Changing a nanobody against a gammaproteobacterial hydrolase

The target is oxidized purine nucleoside triphosphate hydrolase from Gammaproteobacteria: MKPSHLKVRDIDWEGWQPDLTTTLMFVRRQREVLLIRKKTGLGKGKINGPGGKLEAQETPAECAVRETQEELNIVPINPVPRAELFFHAIDFPKILAFVFVADAFEGFPKESAEAMPLWTPMDALPFDQMWADDEFWLPQVLTDQSLKGWFSFVGDRLIDHEVIEGSVSF

The starting nanobody, numbered sequentially rather than by an antibody scheme: EVQLVESGGGLVQPGGSLRLSCVGSGRFSEALIFGWYRQAPGQEPEFLARISKSGDTEYADSVKGRFTISRDLAKSTVYLQMDYLKPEDTAVYYCNAFNVEDDETAWGQGTQVTVSS

All structures and binding effects here are computed predictions, not laboratory measurements.

With I33->F + F98->V + D103->K, predicted binding drops sharply. Originally, I33 in CDR1 rests against target D19 and P93, while in CDR3, F98 meets target F92 and P93, and D103 meets target G41 and L42. The mutant has no reliable placement, and no single change can be blamed.

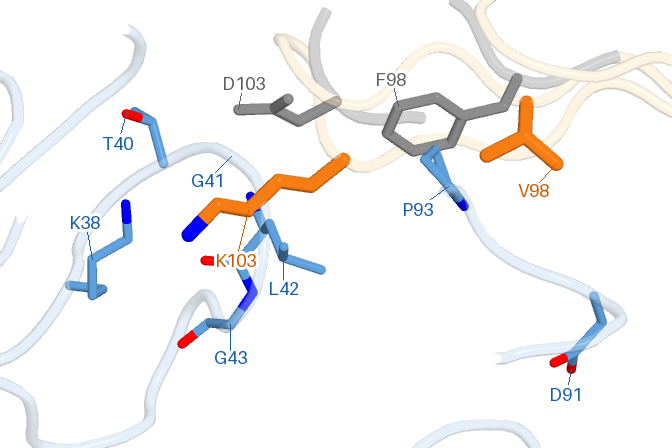
D103->K and F98->V overlaid on the earlier pose near target G41, L42 and P93, with old side chains gray, new ones orange and target residues blue. Throughout, dashed lines are the polar contacts of just the one model drawn; the description keeps to bonds found in a majority of the models.

For S52->R + E58->S + D103->V, predicted binding strength shrinks greatly. In CDR2, S52 only grazes target D19, but E58 forms a salt bridge with target K94 that serine cannot keep. This mutant finds no convincing pose either, so the starting design stays.

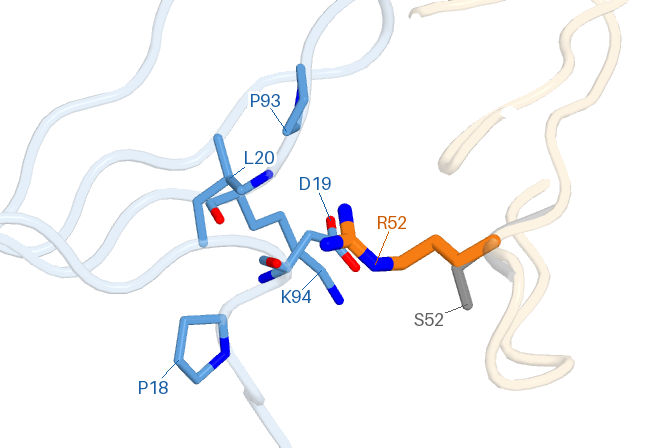
S52->R overlaid on the earlier pose near target P18, D19 and K94.

V100->T likely makes no difference to binding and is not kept. This CDR3 position gives up packing against target L20 and K53 for a backbone hydrogen bond to K53, perhaps an even trade.

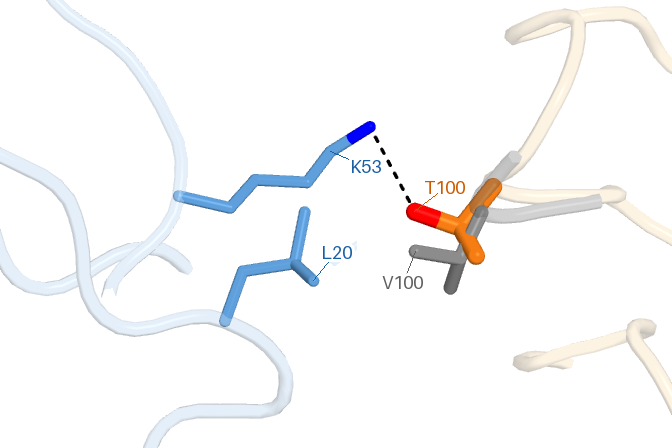
V100->T beside target L20 and K53.

The D56->Q + E58->D + F98->Y mutant has improved predicted binding and becomes the best design so far. Where CDR2's D56 had no lasting contact, glutamine lies against target Q17 and hydrogen-bonds to its backbone and to target K94. D58 preserves the salt bridge, and Y98 keeps target P93 but leaves F92. Elsewhere, binder D103 gains a hydrogen bond to the backbone of target G43, while framework P45 loses its backbone bond to target K2. The credit belongs to the changes jointly.

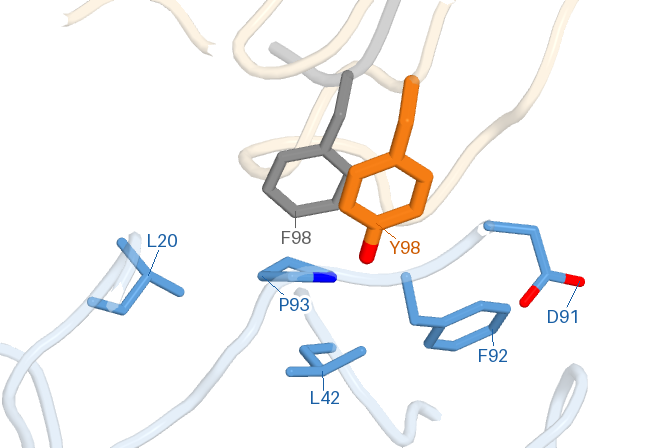
F98->Y near target L42, F92 and P93.

The binder bearing I33->M + Q56->L + D103->S is expected to hold the target far less well than the best design so far. Leucine cannot make Q56's hydrogen bonds, and the other changes alter side chains lying against target F92, P93, G41 and L42. Without a dependable pose, their effects cannot be separated.

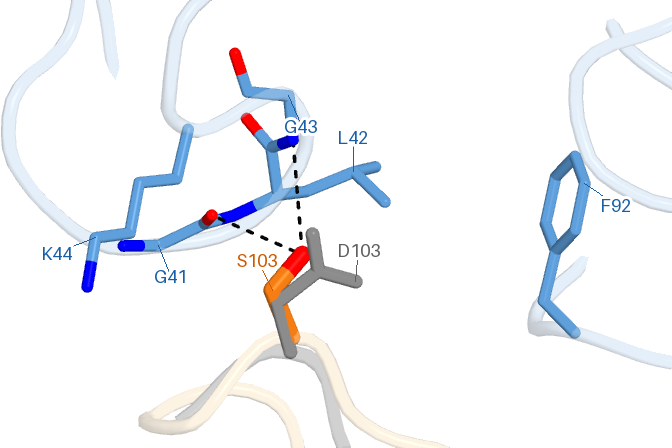
D103->S near target G41, L42 and G43.

D103->Y is a predicted setback. Tyrosine still lies against target G41 and L42 but loses the bond to the G43 backbone, which suggests that packing alone is insufficient here. Binder Q56 also loses its bond to target Q17, although V100 gains contact with target L20.

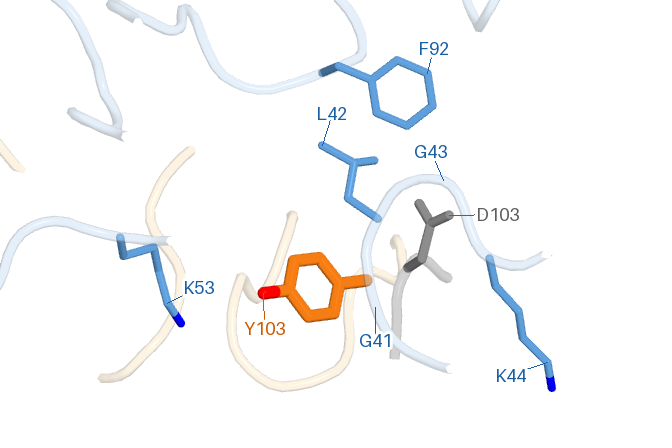
D103->Y beside target G41, L42 and G43.

With Y98->R, modelled binding falls. Arginine lies against target F92 instead of P93, and binder D103 slips off target G41. An aromatic face stacks well on a proline ring, and a flexible, charged chain is probably a poor substitute.

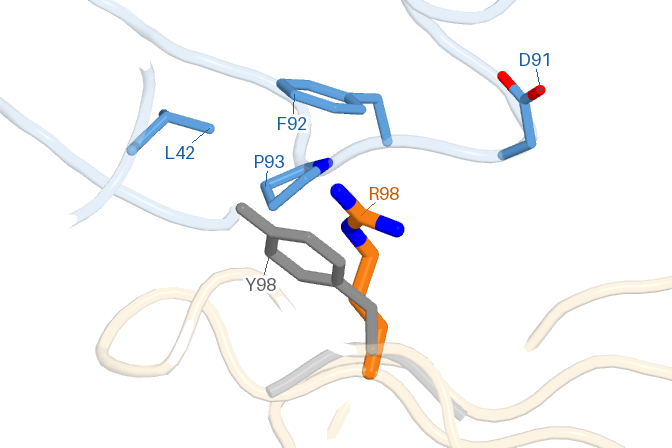
Y98->R near target F92 and P93.

For Q56->L + E101->Q + D103->E, computed binding weakens greatly. L56 still touches target Q17 but has no hydrogen bonds to it or K94. CDR3 position 101 loses its faint contact with target G41, and the longer E103 bonds to the backbone of target L42 instead of G43. Any of these could contribute.

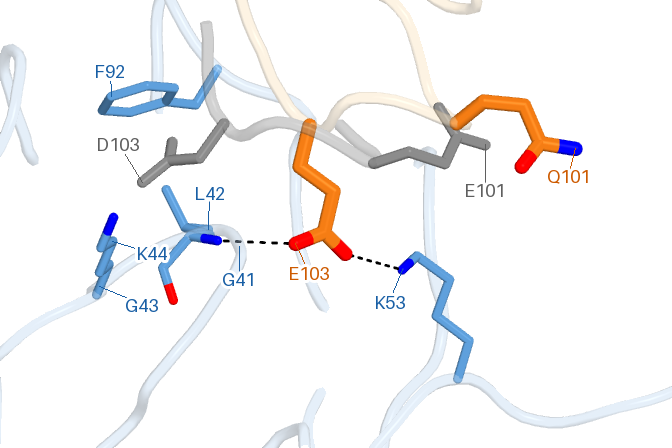
D103->E and E101->Q near target G41, L42 and G43.

Y98->T likely binds much worse. The small threonine only brushes target D91, F92 and P93, and binder D103 loses its bond to target G43. Binder V100 picks up target L20 and P93, and E101 forms a salt bridge with target K53, but these apparently cannot replace the ring.

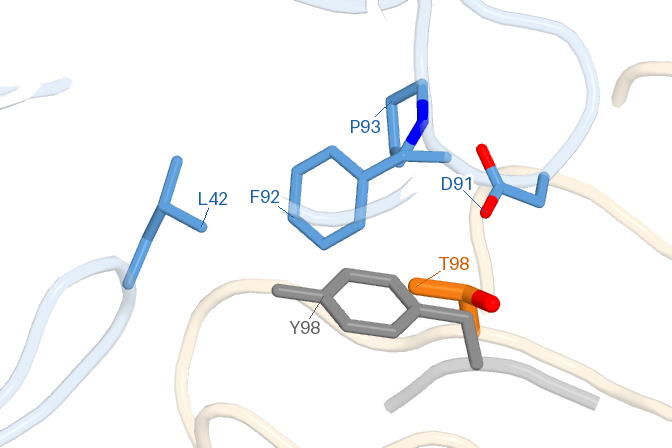
Y98->T near target D91, F92 and P93.

The D58->L mutant is impaired in predicted binding. Leucine exchanges the salt bridge with target K94 for nonpolar contact with target I90, which seems to be worth less.

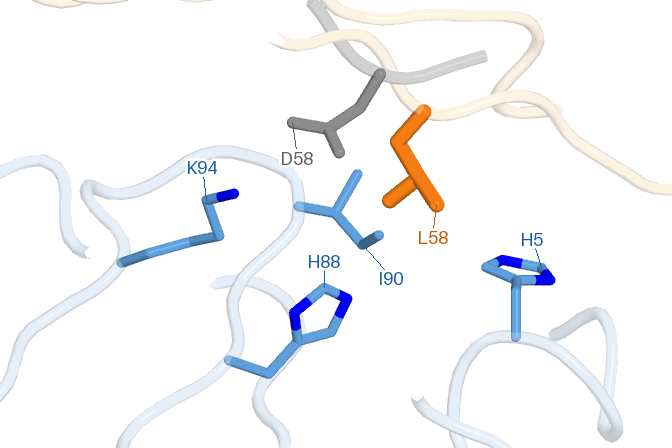
D58->L near target I90 and K94.

The binder bearing D58->S is also expected to bind more weakly than the best design so far. Short and neutral, serine makes no consistent contact with the target, and binder Q56 loses its bond to target Q17. The missing partner for target K94 is the likely cause.

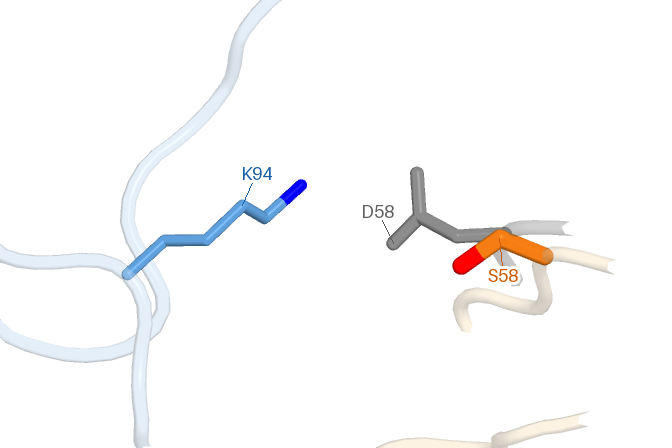
D58->S near target K94.

V100->L is a predicted improvement and becomes the best design so far. Valine by now only skims target L20, G41 and L42, whereas leucine settles against L20. Its extra reach probably closes a hydrophobic gap, outweighing the loss of binder Q56's bond to target Q17.

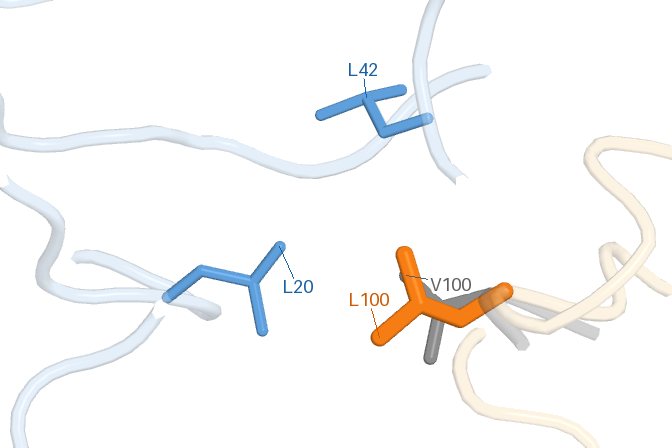
V100->L near target L20 and L42.

With D103->V, predicted binding drops. Like tyrosine, valine keeps contact with target G41 and L42 but loses the bond to G43. Since a small side chain also falls short, bulk alone is unlikely to be the problem.

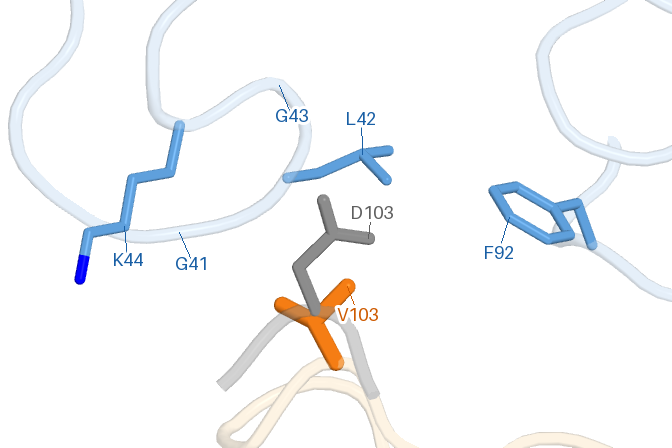
D103->V beside target G41, L42 and G43.

For S52->N, predicted binding strength grows, and this mutant is now the best design so far. Serine hardly reached target D19, while the longer asparagine hydrogen-bonds to it, plausibly explaining the gain. Binder R50 in CDR2 stops packing against target I90.

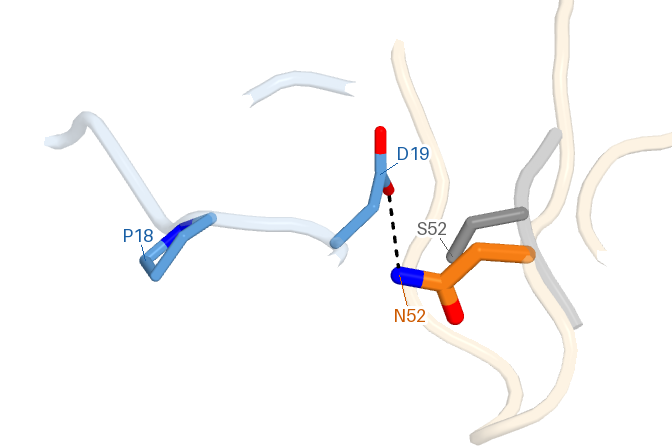
S52->N beside target P18 and D19.

D103->Y, repeated in this newer background, likely binds much worse. Aspartate here touches target L42 and bonds to the G43 backbone; tyrosine adds contact with G41 but again forfeits the bond. The contacts do not explain why the penalty is larger this time.

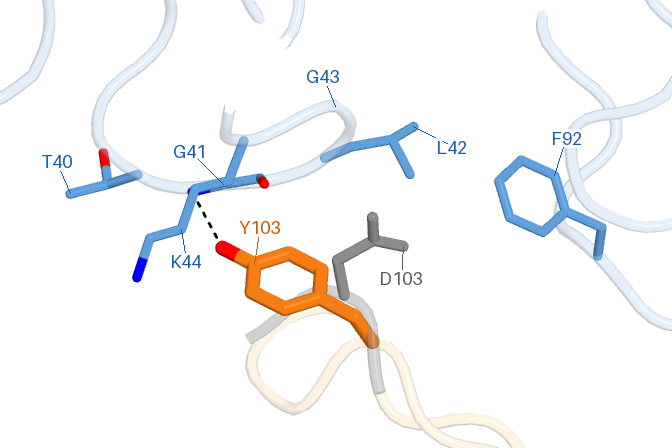
D103->Y near target G41, L42, G43 and K44.

The I33->R + D58->S + D103->L mutant is severely impaired in predicted binding, with no credible pose. It puts a charge where I33 met target P93, removes the acid facing target K94, and replaces the residue bonded to target G43. Each is a plausible liability.

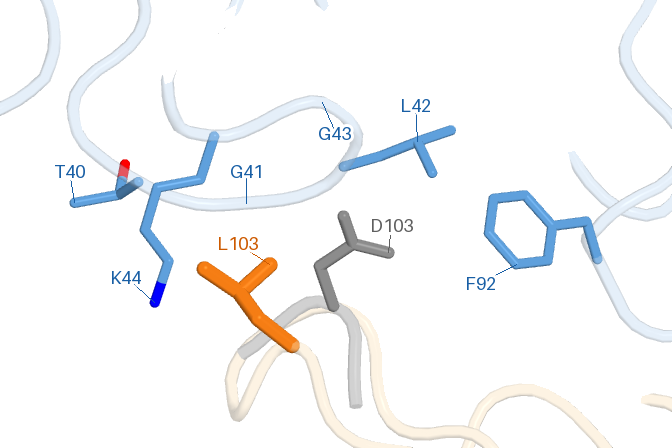
D103->L overlaid on the earlier pose near target L42 and G43.

The binder bearing N52->D is expected to bind about as well as the best design so far, so asparagine stays. Aspartate loses the hydrogen bond and sits against the like charge of target D19. Meanwhile binder Q56 regains hydrogen bonds to target Q17 and K94, which may offset the repulsion.

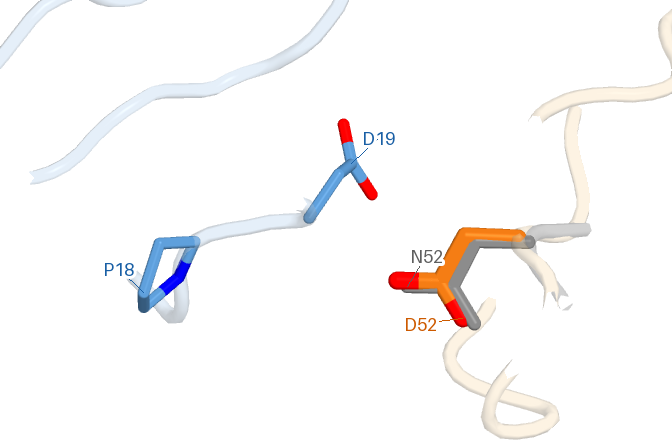
N52->D beside target P18 and D19.

D58->N is a predicted setback. Asparagine has nearly the shape of aspartate and still hydrogen-bonds to target K94, but it cannot form a salt bridge. Together with leucine and serine, this points to the negative charge as what matters.

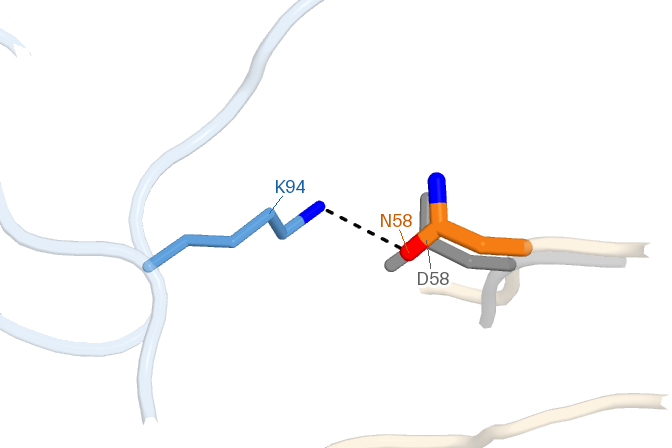
D58->N beside target K94.

The best design overall carries S52->N + D56->Q + E58->D + F98->Y + V100->L. It is predicted to bind far better than the start, with a confidently modelled interface: EVQLVESGGGLVQPGGSLRLSCVGSGRFSEALIFGWYRQAPGQEPEFLARINKSGQTDYADSVKGRFTISRDLAKSTVYLQMDYLKPEDTAVYYCNAYNLEDDETAWGQGTQVTVSS

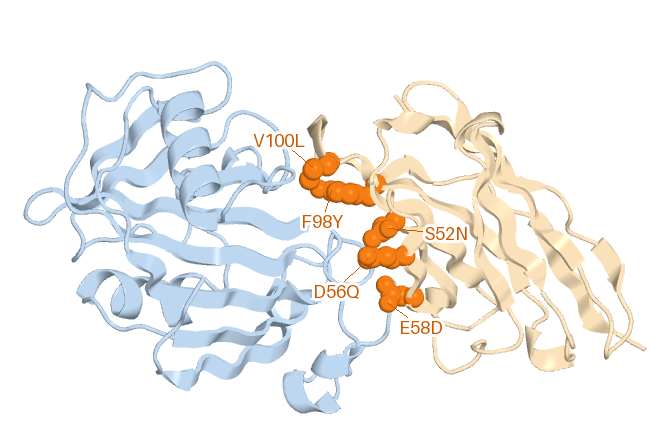
The whole final complex, with the target pale blue, the binder pale orange and the side chains that differ from the start as orange spheres.

Against this target, the predictions favor an acid at binder position 58 for target K94, an aromatic ring at 98 on target P93, and aspartate at 103 for the backbone of target G43. Leucine at 100 suits target L20 and L42 better than valine. Asparagine at 52 is favored over serine beside target D19, though aspartate does about as well. Glutamine at 56 lies against target Q17, but its benefit was never isolated.

Binder R50 also appears central, pairing with target D19 and bonding to the backbone of A89, I90 and F92. Binder L32, I33 and F47 supply nonpolar contact around target L20, P93 and I90. None of these binder positions was changed alone, so their importance is inferred from the structure.

The predictions argue against neutral side chains at 58, arginine or threonine at 98, and tyrosine or valine at 103. In these mutants, extra packing does not make up for losing the salt bridge to target K94 or the hydrogen bond to target G43.